Q: The target is a bacterial YhcG N-terminal domain-containing protein, or possibly one domain of it: MKFEFLVNTIQQTHTALQQSAVTAINRHITIRNWLIGFYIVEYEQKGEDRATYGENLLQNLSERFDNKGLSCRNLKLFRQFYQTYPQIRRSLTAQLMLP

The starting design is an 86-residue minibinder: GKEKAREMMKKVVAMFKAKHAKGMSSEDIGKEIAASLSPKEKALVQEAAEDDEIIQEMFDLVDSDKDTVAFQGALFYLLMGIKASQ

How does it sit on the target?

A: Every structure and binding effect described here is computed, not measured. The binder's fifth helix lays Thr68, Val69, Gln72, Leu75, Phe76 and Leu79 across a largely nonpolar target surface that includes Ile31, Leu77, Phe81, Ile88 and Leu92. Binder Glu50, Asp52 and Asp65 form salt bridges with target Arg27, Arg32 and Arg73, respectively. Hydrogen bonds join binder Ser26, Ala49 and Gln56 to target Tyr85, Ile29 and Asn74.

Q: What does the mutation Q72M do?

A: Binder Gln72 hydrogen-bonds to target Asn33 and rests against target Phe81. The candidate ranks better and becomes the working design. Met72 gives up the hydrogen bond but fits against target Leu77, Phe78 and Phe81, a hydrophobic cluster that probably suits a flexible, nonpolar side chain. Elsewhere, binder Lys83 reaches target Gln95, while binder Leu75 leaves target Thr30.

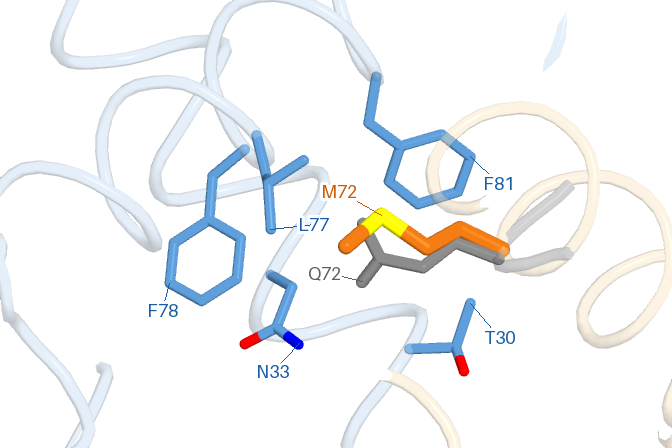
Q72M, with the old side chain in gray, the new one in orange, and target residues including Asn33, Leu77, Phe78 and Phe81 in blue. Here and below, any dashes link polar atoms that lie close in one sampled model; the description keeps to bonds found in a majority of the models.

Q: What about A49F+F59M+D65Q?

A: Binder Ala49 shares a backbone hydrogen bond with target Ile29. Binder Phe59 grazes target Asn33, Arg73 and Phe78, and binder Asp65 meets target Arg73 and Leu77. This candidate ranks far worse, with no reliable placement on the target. Crowding at 49 or the missing charge at 65 could contribute, but the mutations cannot be separated.

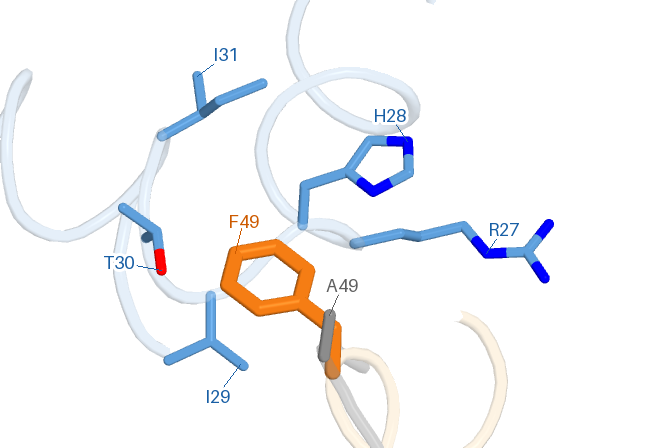
A49F laid onto the working design's pose, beside target Arg27 through Ile31.

Q: And D52E?

A: In helix 4, binder Asp52 touches target Ile29 and pairs with target Arg32. The ranking is essentially unchanged, so Asp52 stays. Glu52 keeps the salt bridge and hydrogen-bonds to target His14 and Gln18, but loses the Ile29 contact, and binder Lys83 leaves target Gln95. The gains and losses may cancel.

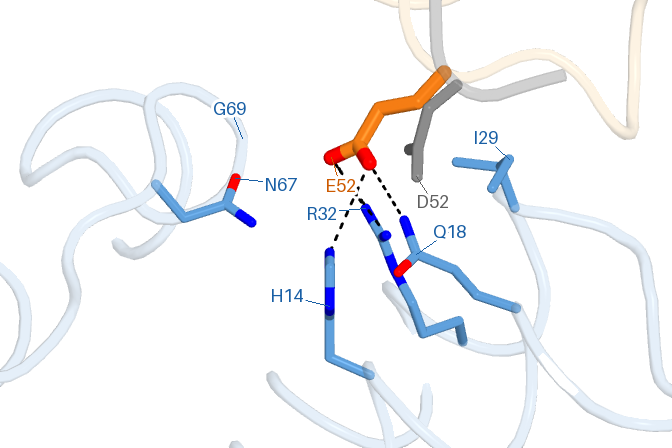
D52E with target His14, Gln18, Ile29 and Arg32.

Q: How does A21K+D52H+F59Y fare?

A: Binder Ala21, in helix 1, has no stable target contact. Binder Asp52 has its bridge to target Arg32, and binder Phe59, also in helix 4, only skims the surface. The combination is predicted to strengthen binding and becomes the working design.

His52 trades the salt bridge for a hydrogen bond to the backbone of target His14, and lies against that residue and target Ile29. Tyr59 hydrogen-bonds to target Asn33, plausibly replacing the bond that binder Gln72 once supplied. Lys21 stays out of steady contact. Binder Leu75 regains target Thr30, while binder Lys83 loses target Gln95. This comparison alone cannot credit any one mutation.

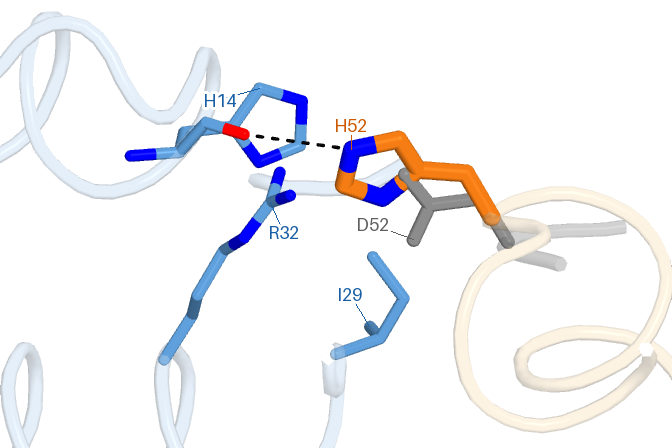
D52H with target His14, Ile29 and Arg32.

Q: What happens with A49S?

A: Binder Ala49, in helix 3, bonds backbone to backbone with target Ile29. Serine is predicted to impair binding severely. The binder shifts, and Ser49 holds no lasting contact. Serine has the same backbone groups, so the contacts leave the cause unclear, though such a close approach may have little room for a hydroxyl.

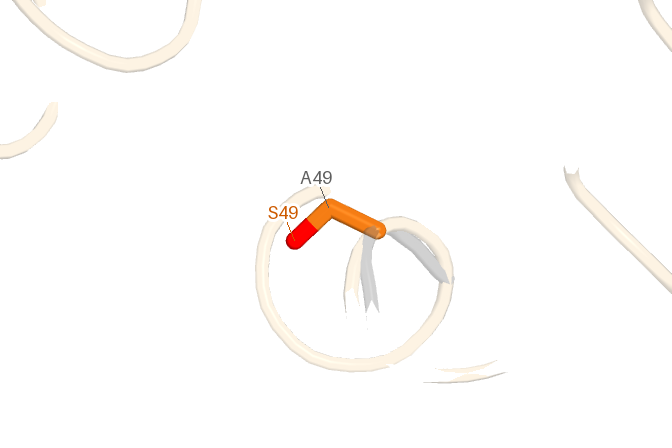
A49S, with the old binder laid onto the new pose.

Q: And D60W+V69F+M72Q?

A: In the working design, binder Asp60 forms a salt bridge with target Arg73. Binder Val69 touches target Gln80, Phe81 and Thr84, and binder Met72 occupies its hydrophobic cluster. The candidate ranks far lower and has no dependable pose. Lost charge, added bulk and renewed polarity at 72 could each play a part.

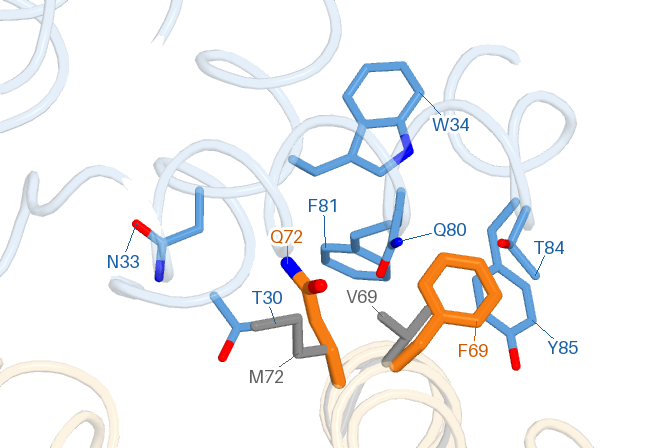
M72Q and V69F laid onto the working design's pose, near target Asn33, Gln80, Phe81 and Thr84.

Q: What comes of S26W+D60W+M80H?

A: Binder Ser26, in helix 2, touches and hydrogen-bonds to target Tyr85. Binder Asp60 pairs with target Arg73, and binder Met80 leans on target Gln95. This is a much poorer predicted binder. Trp26 still meets Tyr85 but without the hydrogen bond, Trp60 only brushes Arg73, and His80 has no steady partner. The large rings apparently fail to replace the polar interactions.

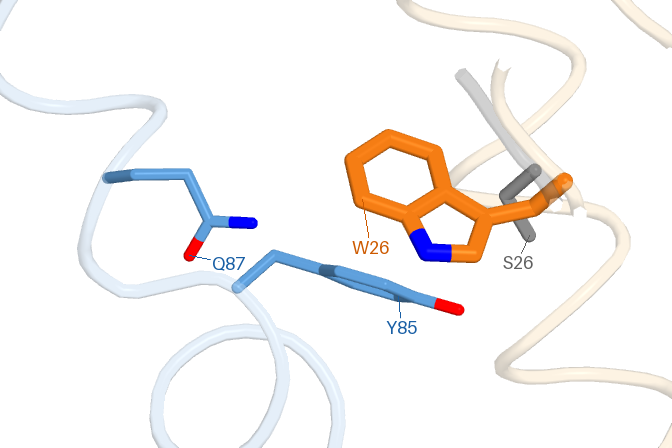
S26W with target Tyr85 and Gln87.

Q: What does Y59F do alone?

A: It removes the hydroxyl from binder Tyr59, which hydrogen-bonds to target Asn33. The candidate ranks far worse, and its placement becomes uncertain. That suggests the hydroxyl matters greatly in the working design. Earlier designs do dock with Phe59, so the dependence may reflect the accompanying changes, perhaps the loss of binder Asp52's salt bridge.

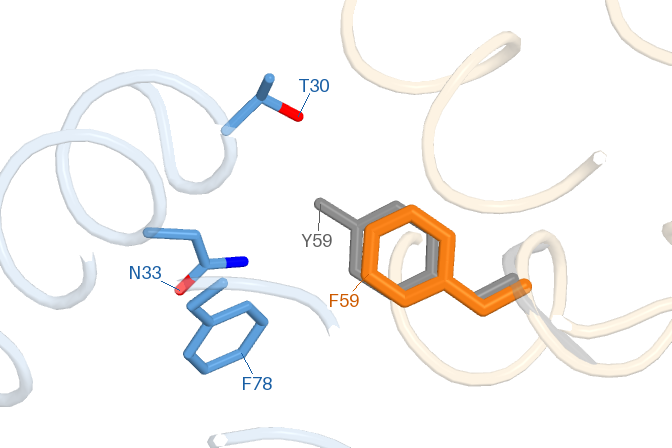
Y59F laid onto the working design's pose, with target Thr30, Asn33 and Phe78.

Q: How about D65I+F76I+L79M?

A: All lie in helix 5. Binder Asp65 meets target Arg73 and Leu77, binder Phe76 nestles among target Ile31, Ile88, Ser91 and Leu92, and binder Leu79 touches target His28. The candidate ranks lower.

Ile65 makes only glancing contacts, and binder Asp60 also loses its bridge to Arg73. Ile76 keeps Ile31 and Ile88 but exchanges Ser91 and Leu92 for target Thr30 and Phe81, while Met79 keeps His28. Binder Tyr59, Val69 and Met72 gain packing, which seemingly does not offset the lost charge pairing and aromatic ring.

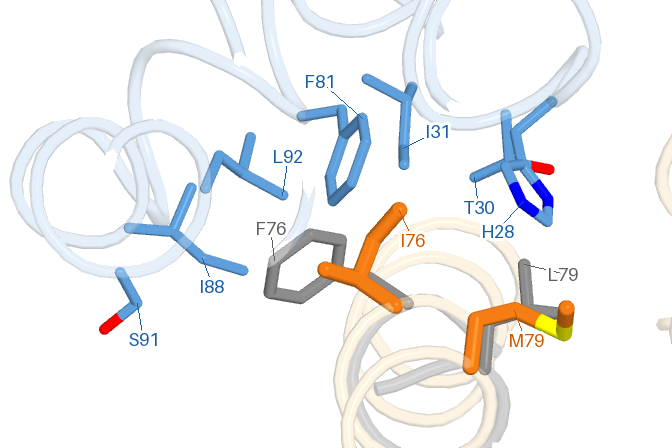
F76I and L79M with target His28, Ile31, Phe81, Ile88 and Leu92.

Q: And E50A+Y59L+F76E?

A: Binder Glu50 pairs with target Arg27, binder Tyr59 bonds to target Asn33, and binder Phe76 covers the patch around target Ile88. The mutations are predicted to weaken binding sharply, and no trustworthy pose emerges. Burying a charge at 76 is probably costly, though the polar interactions at 50 and 59 are removed too.

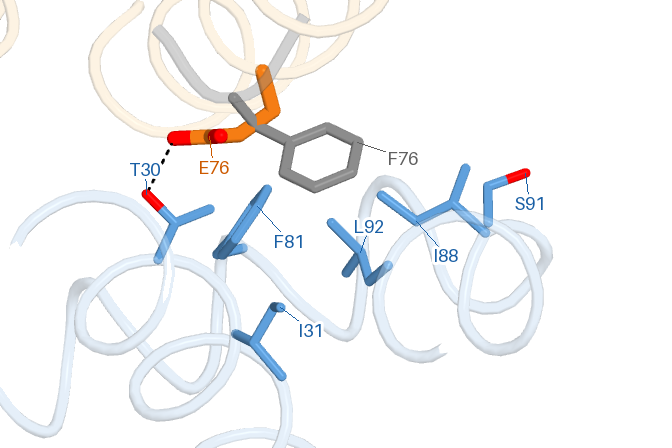
F76E with target Ile31, Ile88, Ser91 and Leu92.

Q: Where does E50Y+H52N+F76W land?

A: Binder Glu50 and Phe76 start with those same partners, and binder His52 sits against target His14 and Ile29. The candidate ranks far lower. The pose shifts: Tyr50 meets target Thr84, Asn52 has no stable contact, and Trp76 lies on target Gln80, Phe81, Thr84 and Tyr85. Binder Leu75 also leaves target Thr30. The larger rings may not fit the original arrangement, or the lost polar contacts may be needed to hold it.

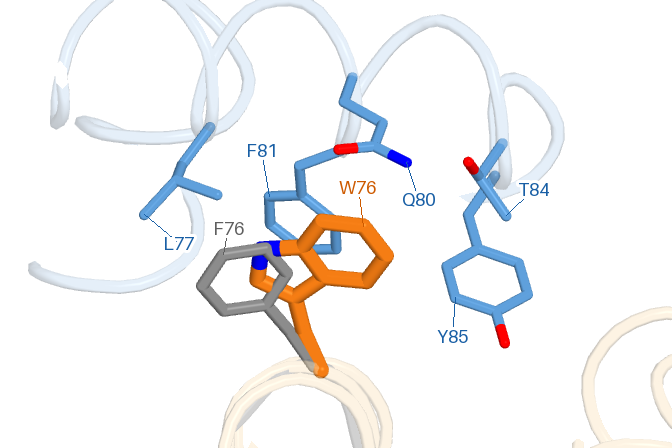
F76W, with the old binder laid onto the new pose, near target Gln80, Phe81, Thr84 and Tyr85.

Q: What is the effect of M72H?

A: Binder Met72 lies against target Leu77, Phe78 and Phe81. Histidine makes a far poorer predicted binder. It keeps Phe81 but contacts target Thr30 and Asn33 in place of the others. Binder Gln46 gains target His28, while binder Val69 loses target Phe81 and binder Phe76 loses target Leu92. Like glutamine, histidine seems too polar to engage the whole cluster, and its rigid ring may disturb nearby packing.

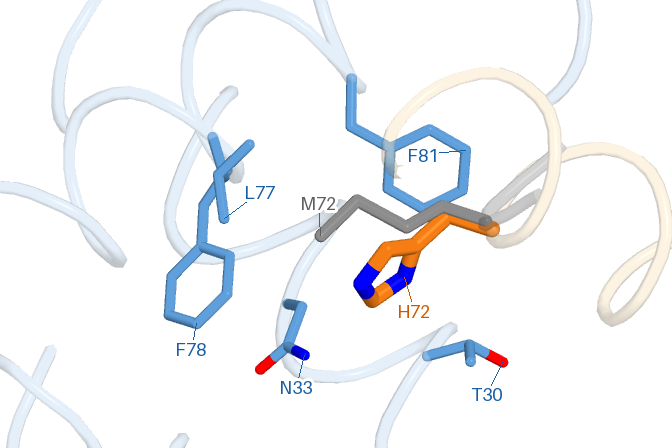
M72H with target Thr30, Asn33, Leu77, Phe78 and Phe81.

Q: What about Y59L+A70E+Y77W?

A: Binder Tyr59 bonds to target Asn33. Binder Ala70 just reaches target Tyr85, and binder Tyr77 skims target Gln87 and Ile88. The candidate ranks much worse and cannot be placed reliably. Losing the Tyr59 hydroxyl could suffice, as Y59F suggests, so little can be concluded about the other mutations.

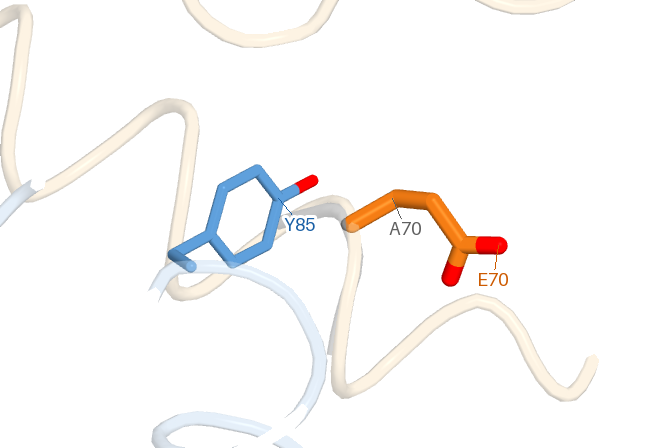
A70E laid onto the working design's pose, beside target Tyr85.

Q: And S26Q by itself?

A: Binder Ser26 sits against target Tyr85 and hydrogen-bonds to it. Glutamine is predicted to weaken binding greatly. The pose moves, Gln26 finds no steady partner, and binder Val69 and Phe76 lose target Phe81 and Leu92, respectively. Together with the tryptophan variant, this suggests the site needs a short hydrogen-bonding side chain.

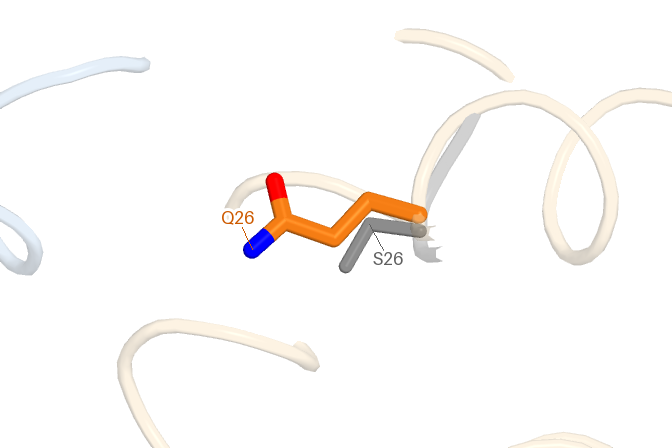
S26Q, with the old binder laid onto the new pose.

Q: How does E50Y+H52L+F76M compare?

A: Binder Glu50 pairs with target Arg27, binder His52 bonds to target His14, and binder Phe76 covers its nonpolar patch. This candidate ranks far worse, with no convincing pose. Methionine preserves nonpolar character at 76, but its different shape and the lost polar pairings are all possible causes.

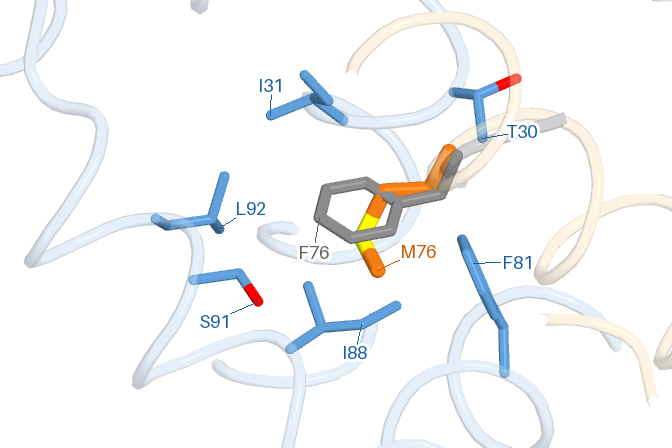
F76M laid onto the working design's pose, with target Ile31, Ile88, Ser91 and Leu92.

Q: What happens with A49Q+Y59L+G73W?

A: Binder Ala49 and Tyr59 hydrogen-bond to target Ile29 and Asn33, respectively, and binder Gly73 lightly contacts target Phe81 and Tyr85. The combination is predicted to impair binding heavily, leaving the pose unresolved. Larger residues at 49 and 73 may hold the surfaces apart, and the Tyr59 hydroxyl is again missing.

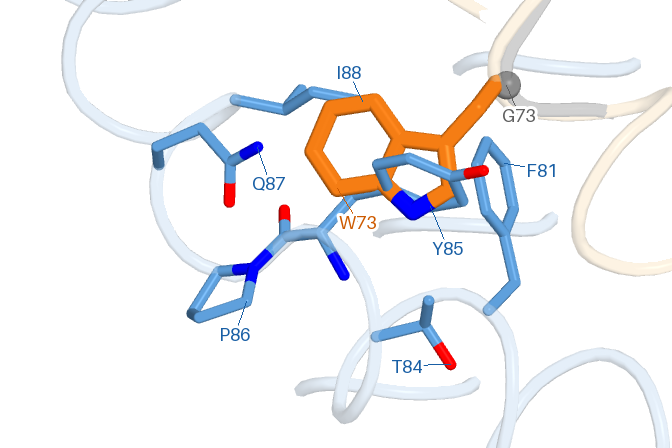
G73W laid onto the working design's pose, near target Phe81, Tyr85 and Ile88.

Q: And K40E+E50S+H52E?

A: Binder Lys40, in helix 3, has no regular partner. Binder Glu50 engages target Arg27, and binder His52 engages target His14 and Ile29. The candidate ranks much lower. It adopts a different pose in which none of the new residues holds a contact. Glutamate at 52 is tolerated in an earlier design, so the lost Arg27 bridge is a plausible cause, though no candidate isolates it.

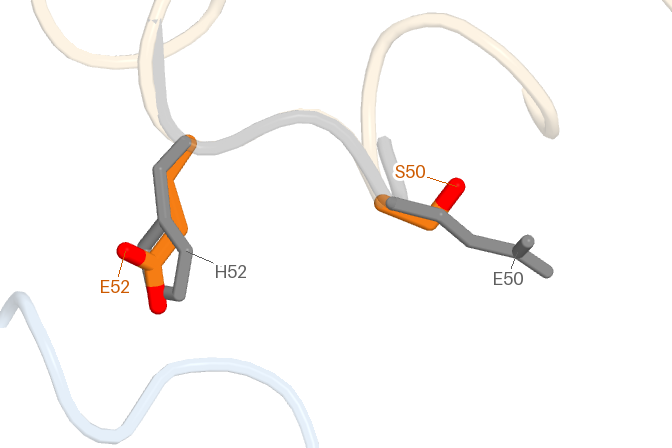
H52E and E50S, with the old binder laid onto the new pose.

Q: Which design is best overall?

A: The working design carrying A21K+D52H+F59Y+Q72M ranks far better than the start and has a confidently predicted interface. Its sequence is: GKEKAREMMKKVVAMFKAKHKKGMSSEDIGKEIAASLSPKEKALVQEAAEDHEIIQEMYDLVDSDKDTVAFMGALFYLLMGIKASQ

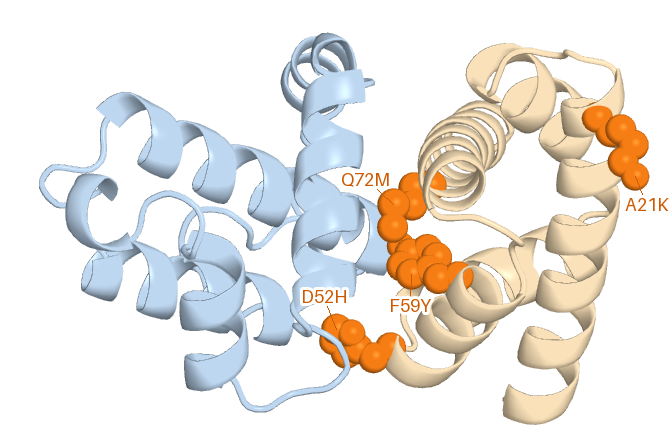
The whole final complex, with the target in pale blue, the binder in pale orange and the side chains changed from the start as orange spheres.

Q: What does this target want from a binder?

A: The predictions favor a nonpolar face on helix 5, with flexible Met72 against target Leu77, Phe78 and Phe81, and Phe76 against target Ile31, Ile88 and Leu92. Binder Val69, Leu75 and Leu79 extend that face.

Around it, they favor closely fitted hydrogen bonds: small binder Ser26 to target Tyr85, compact binder Ala49 to the backbone of target Ile29, and binder Tyr59 to target Asn33. The best design also sets His52 against target His14, acidic Glu50 against target Arg27, and Asp60 and Asp65 against target Arg73. Support for those residues and for Phe76 is less direct, because it comes from combined mutations.

The predictions disfavor polar residues at binder position 72, larger side chains at 26 or 49, and removal of the hydroxyl at 59. More tentatively, they argue against replacing Phe76 or stripping away the acids that face target Arg27 and Arg73.